Substitutions in a minibinder against a Nudix hydrolase domain

The target is a Nudix hydrolase domain-containing protein from Actinomycetota.

Target sequence: MWSGAVADASDDSHPIIERTEEFEGRVWSVVRDRVGFGHHEATRDVIIHPGAVAIIAVDDEDRILLIRQYRHPVAMYMFEPPAGLLDATGELPLETARRELAEEAGVRASQWNVLVDLFNSPGGSSEAIRVFLARGLESLPGGRPHTGEAEEAHLPQAWVPLAEAVDLVLHGRVGSPSAVAGILALAALPTRNEGDLRPANDPWNARAWLEANSRVRRV

Starting binder sequence: SDIILQFDADDPEWKDFIRDLLGLTVSDETIEAVIALVEELAADDPYIRVTVDADSSDIDDDY

In silico complex, binder last:
């Protein structure tokens, strides 16, 4: 539960009177909720999403990893941090983040923190994203796969100095939510003189709330 | 500051990747030099890793 004079707050005063699943996709579903609003009701169409993690991986020269990926819903190639869905049974968010970083970048990190949490489109989707900060990078044995026959196709990757990454965001050249939020949150740390990062296991109360309230897609 | 690029030169979109990423940070001349280098390297091994100096101030300082 959030606290303070200005803070997001969970609410249980608007009950779901009836829920109809209108579409079941491979990753997410669409439901239609009849929702109580005091003396009347309203209909809300909702994308029920499994949630995700993203990783701002920072090397010893203050470069961050961006991956170029085609995003069909917007018909664009976008530069994004490594990321993964929270769709594996029994895997904690940090475990997912470690696995995705290893798979996509061929590295592991010795230092992990929560950098920023966000709802990327709460007007229509339950998707909550935890963005981790990963430092102390070490190459894994074998690195990225390089064996033509068994090798998975790998998306192009760039390690970009933080200052340049900020410029890309501010000039509208990087627009993916996890990239924008993660790059700008990282850039803000030094100017706020705030040395205390949230621990990697910091409670994720928003996701716990979503799980308890039928807003997380089960796979 | 150096930008590190890693990609498969057999991907037909690799030039677009280079241009999209580097277009704000280095000159067009540098971009074309990087592309030419990649084409030479890819003849031996299509899995490319190259480092590009992102400090365009060397070019700007000539003004």

Every structure and every effect on binding described here is computed, not measured.

1. What does D8→Y, in the binder's first strand, do to the starting design? Result: The predicted effect is positive. D8 has no lasting contact with the target, whereas tyrosine rests against the target's P145, H146, T147 and H154. Aromatic rings pair well with proline and histidine rings, which probably accounts for the gain. This mutant becomes the working design, the best so far and the one on which the next mutant is built and judged.

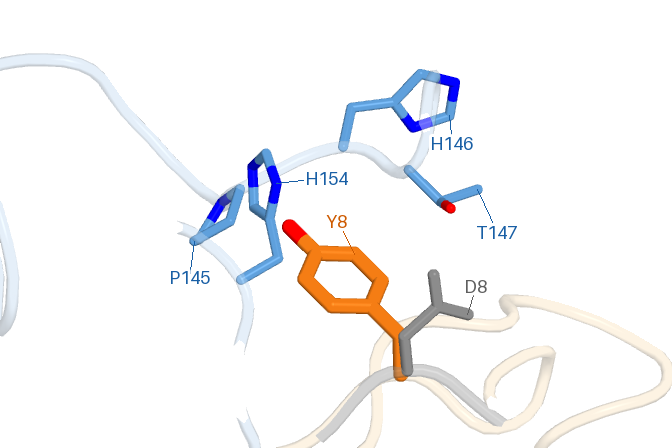
Binder D8→Y is shown with target P145, H146, T147 and H154, with the old side chain in gray, the new one in orange and target residues in blue. Dashes in these pictures mark polar contacts in a single prediction; the text goes by what most predictions agree on, which may be fewer bonds.

2. How does the binder respond to I4→L in the same strand? Result: Predicted affinity is about the same. Leucine keeps the backbone hydrogen bond and the packing with target W159 but loses isoleucine's contact with target R63, while binder S1 gains a hydrogen bond to target E164. The backbone pairing, which either residue can supply, may matter more than side-chain shape. I4 stays.

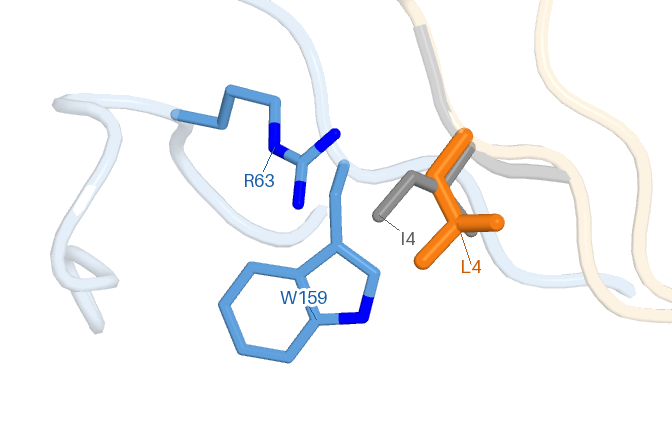
Binder I4→L is shown with target R63 and W159.

3. What happens with Y8→S, which puts a small polar residue in place of the ring? Result: The substitution is predicted to diminish binding. Serine holds none of tyrosine's contacts with target P145, H146, T147 and H154. It has a hydroxyl group too, but is apparently too short to reach this patch. The working design keeps Y8.

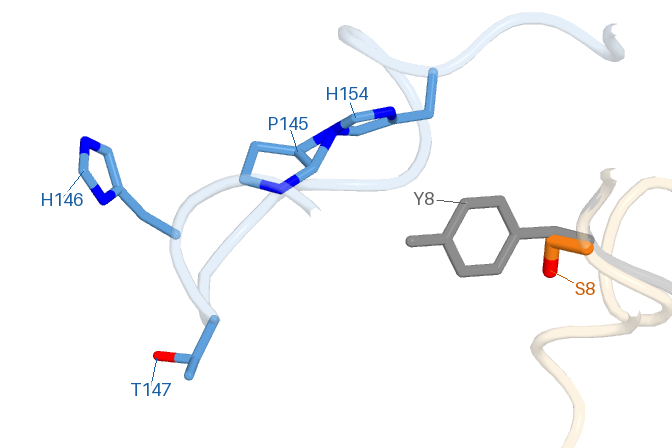
Binder Y8→S is shown with target P145, H146, T147 and H154.

4. And what of Y8→L, with a branched hydrophobic side chain? Result: The modelled interaction gets much weaker. Of tyrosine's target partners, leucine retains only H154, and new hydrogen bonds from binder Q6 to target W159 and binder E13 to target Y77 do not compensate. Hydrophobicity alone seems a poor replacement for a long, flat ring, although the contacts do not explain why the loss is larger than with serine. Y8 remains.

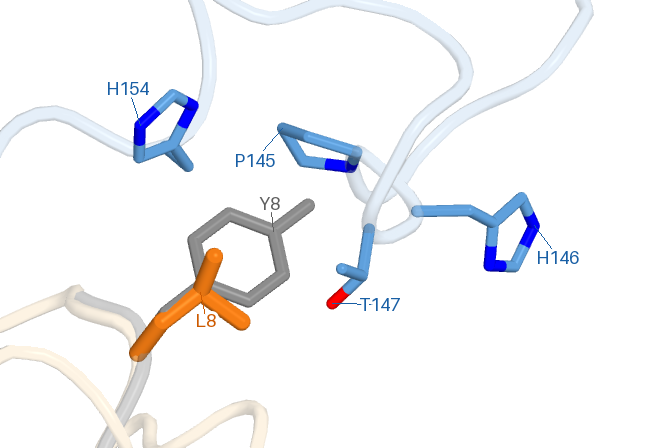
Binder Y8→L is shown with target P145, H146, T147 and H154.

5. How does D2→A, near the start of the binder's first strand, affect the complex? Result: It is predicted to destabilize the complex. Both residues only graze target R63, W159 and P161, and the mutant even adds a hydrogen bond from binder S1 to target E164. Direct contacts thus offer no explanation, though losing a negative charge near the positive R63 could play a part. D2 is retained.

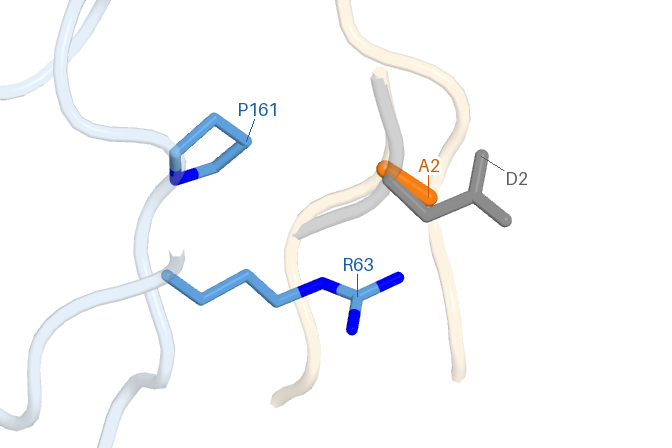
Binder D2→A is shown with target R63 and P161.

6. What follows from F17→L, in the binder's first helix? Result: Predicted affinity is far lower. Phenylalanine lies against target R68, F79, P156, Q157 and A158, and leucine no longer reaches Q157 or A158. Binder D20 also loses its salt bridge to R68, and binder D20 and L21 both lose contact with F79. In exchange, binder L5 meets target A158, and binder E13 forms a salt bridge with target R68 and a hydrogen bond with target Y77. The ring probably both fills this site and helps seat the helix, so F17 stays.

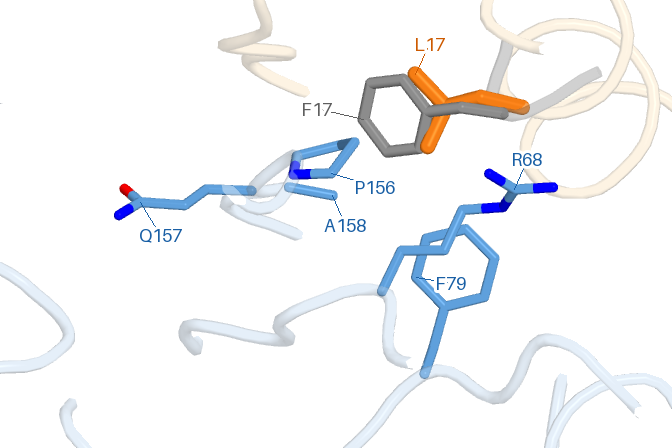
Binder F17→L is shown with target R68, F79, P156, Q157 and A158.

7. Does I3→L, an exchange of isomers in the binder's first strand, make a difference? Result: The predicted effect is strongly negative. Isoleucine sits against target P161, while leucine merely brushes target W159, P161 and E164, and binder D2 picks up a backbone hydrogen bond to target R63. Isoleucine branches close to the backbone, a shape that suits strands and may fit the proline better, though so small a contact change hardly explains so large a loss. I3 is kept.

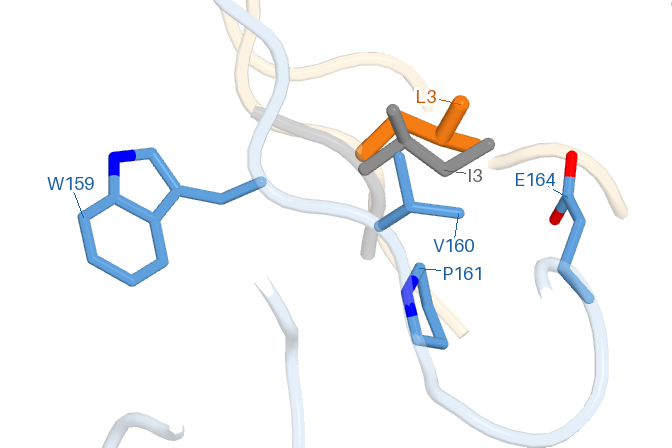
Binder I3→L is shown with target W159, V160, P161 and E164.

8. What comes of A54→M, in the binder's second strand? Result: The modelled interaction is essentially unchanged. Alanine is only in marginal contact with target E164, and the longer methionine finds no steady partner. Elsewhere, binder L21 loses its contact with target A158. Position 54 appears to lie at the fringe of the interface, and the working design keeps alanine.

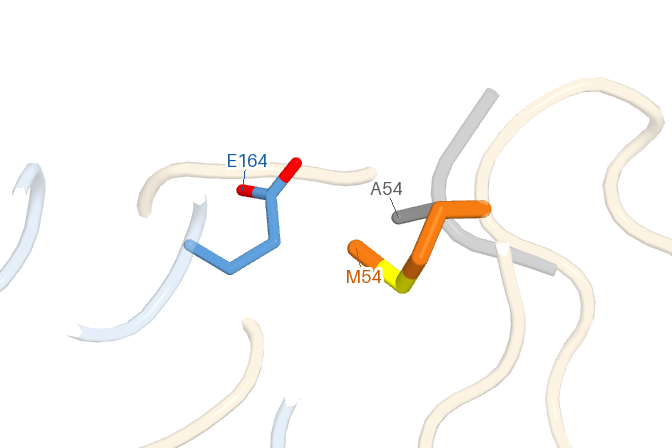
Binder A54→M is shown with target E164.

9. How does the design fare with Y47→E, also in the second strand? Result: Predicted affinity is lower. Tyrosine leans on target R144 and P145, whereas glutamate makes no stable contact with the target, even though its charge complements arginine. Binder D2 gains a backbone hydrogen bond to target R63, without offsetting the loss. The arginine and proline seem to prefer a broad ring to lie against, and Y47 stays.

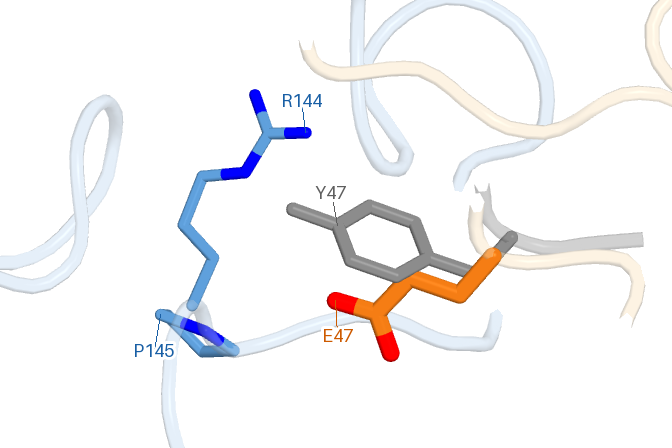
Binder Y47→E is shown with target R144 and P145.

10. What is the effect of D16→N, which removes a charge from the binder's first helix? Result: The substitution is predicted to boost binding. Aspartate and asparagine both make only glancing contact with target R68, but binder E13 now forms a salt bridge with that arginine. Thinning the cluster of binder acids at E13, D16 and D20 may ease their mutual repulsion, although the contacts do not establish the cause. N16 joins Y8 in the working design.

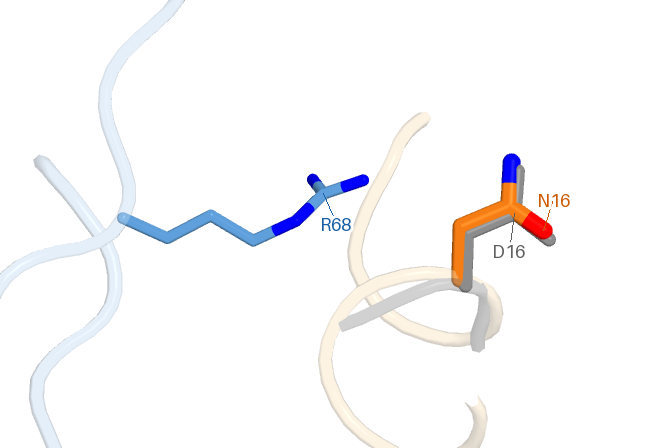
Binder D16→N is shown with target R68.

11. What does L21→M do, farther along the same helix? Result: The predicted effect is roughly neutral. Methionine preserves leucine's contacts with target F79 and A158 and extends to target V160 and L168, while binder L5 comes to rest on A158. Both side chains suit this hydrophobic surface, and the extra reach may be offset by the cost of holding a more flexible chain in place. L21 remains.

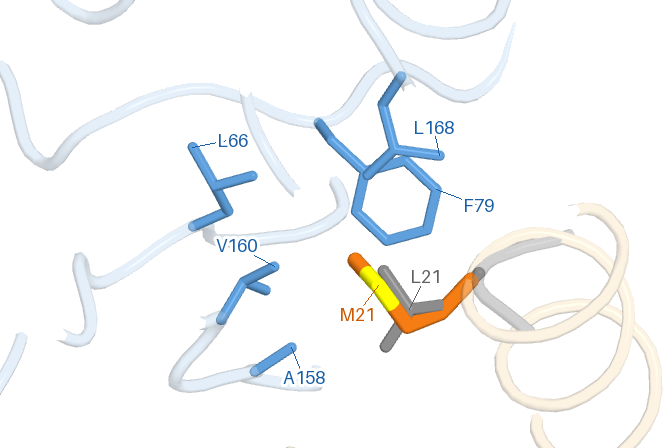
Binder L21→M is shown with target L66, F79, A158, V160 and L168.

12. How does F17→A, which leaves just a methyl group at this helix position, play out? Result: It is predicted to destabilize the complex greatly. Alanine still touches target R68 and P156 but gives up target F79, Q157 and A158. Like leucine, it fails to span the site, which suggests that the full size and flat face of phenylalanine are needed. The working design holds on to F17.

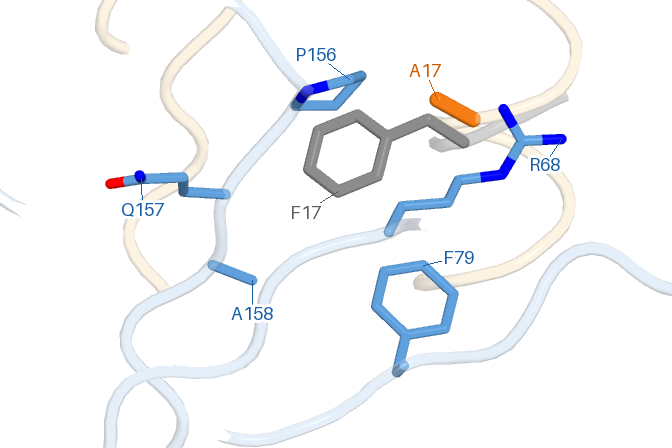
Binder F17→A is shown with target R68, F79, P156, Q157 and A158.

13. What happens when L5→Y places an aromatic ring in the binder's first strand? Result: The predicted effect is negative and large. Leucine only skims target Q157 and A158, and with tyrosine the binder cannot be placed on the target with any confidence, so there are no reliable new contacts to compare. The ring might crowd the paired strands or disturb the binder's own fold, but either reason is a guess. L5 is retained.

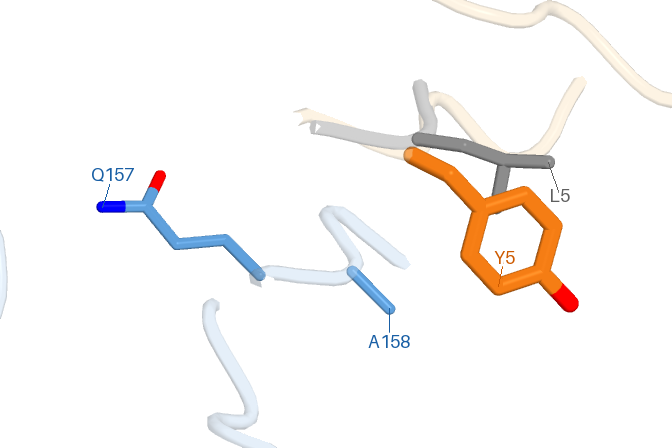
Binder L5→Y is shown with target Q157 and A158.

14. And T25→F, which places an aromatic ring in the binder's first helix? Result: The modelled interaction gets stronger. Threonine scarcely reaches target E164, whereas phenylalanine settles against both E164 and L168 on a target helix. The ring probably covers the leucine and the nonpolar stem of the glutamate, extending the hydrophobic part of the interface. F25 is carried into the working design alongside Y8 and N16.

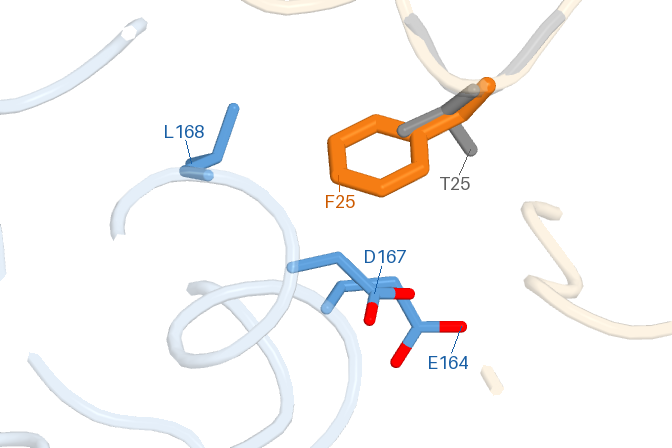
Binder T25→F is shown with target E164, D167 and L168.

15. What does shortening a side chain in the binder's first strand, I4→V, bring about? Result: Predicted affinity hardly moves. Valine keeps isoleucine's packing against target R63 and W159, along with the backbone hydrogen bond to W159. Taken with the leucine mutant, this suggests that any of these aliphatic residues serves as long as the strands stay paired. The working design keeps I4.

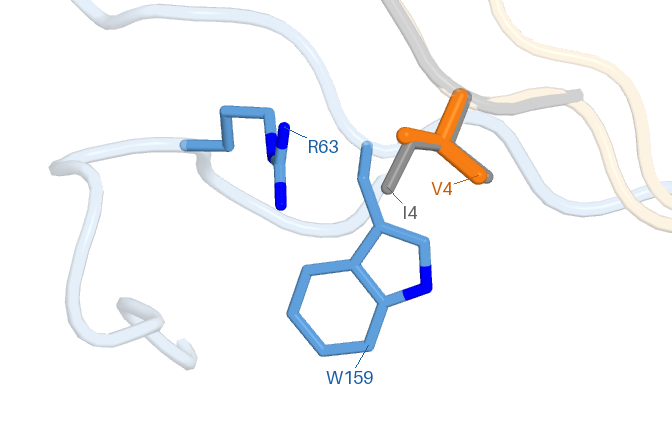
Binder I4→V is shown with target R63 and W159.

16. How does E13→Q, trading an acid for an amide in the binder's first helix, turn out? Result: The substitution is predicted to leave binding much as it is. The salt bridge to target R68 becomes a hydrogen bond, and packing on target Y77 persists. Binder Q6 also gains a hydrogen bond to target W159, binder D20 a backbone hydrogen bond to target R173, and binder Y47 a contact with target R144. A neutral polar partner for R68 seems adequate, though these additions could mask a cost. E13 stays.

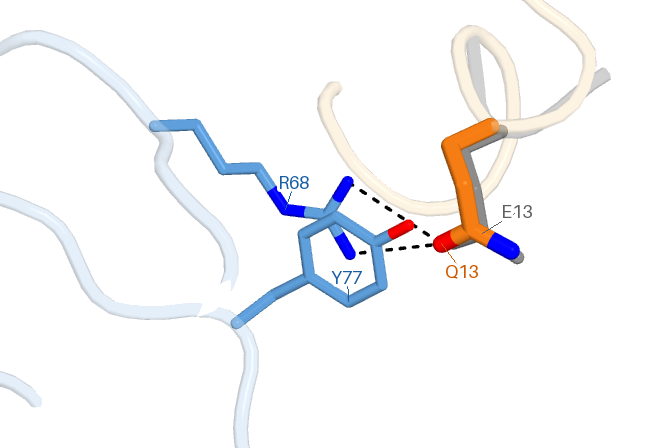
Binder E13→Q is shown with target R68 and Y77.

17. What is the outcome of L24→F, in the same helix? Result: The modelled interaction is about as strong as before. Leucine and phenylalanine touch the same target residues, D167, L168, H171 and R173. Leucine apparently covers this patch already, leaving the ring nothing new to reach. L24 is kept.

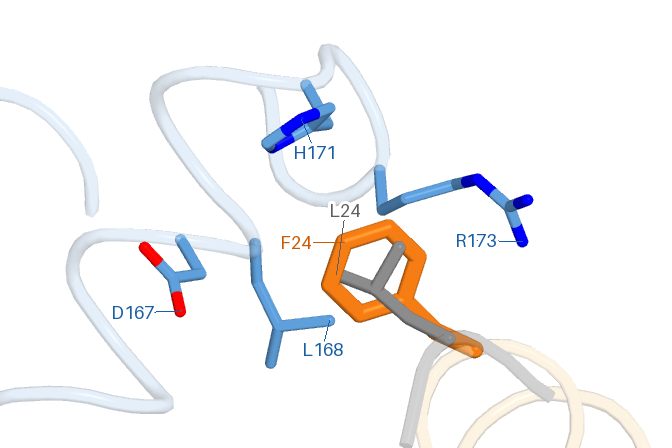
Binder L24→F is shown with target D167, L168, H171 and R173.

The best design overall carries D8→Y, D16→N and T25→F. Its predicted affinity is far higher than that of the starting design, and its interface is modelled with confidence.

Final binder sequence: SDIILQFYADDPEWKNFIRDLLGLFVSDETIEAVIALVEELAADDPYIRVTVDADSSDIDDDY

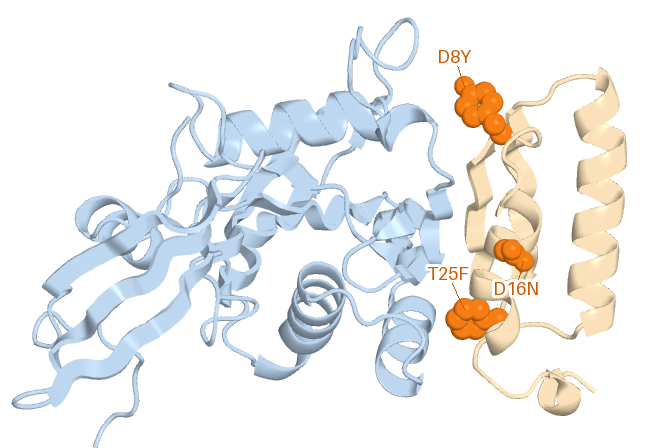
The whole final complex is shown with the target in pale blue, the binder in pale orange and the side chains that differ from the start as orange spheres.

Against this target, the predictions favor a binder strand paired with a target strand, through backbone hydrogen bonds from binder I4 to target W159 and binder Q6 to target Q157. Position 4 accepts isoleucine, leucine or valine, but its neighbors are best left as D2, I3 and L5. Tyrosine is the preferred residue at binder position 8, near target H154, the one partner it retains in the final model. It is also preferred to glutamate at position 47, although that contact is not steady in the final model.

On the binder's helix, the predictions favor phenylalanine at position 17, across target R68, F79 and P156 to A158, and at position 25, against target E164 and L168. Between them, hydrophobic residues serve with some latitude: leucine or methionine at 21, and leucine or phenylalanine at 24. Target R68 is met by binder D20 and by glutamate or glutamine at 13, with asparagine favored over aspartate at 16. The changes to avoid are shrinking the rings at 8, 17 or 47, removing the acid at 2, and putting leucine at 3 or tyrosine at 5. Added bulk at 21, 24 or 54 brings no clear predicted gain.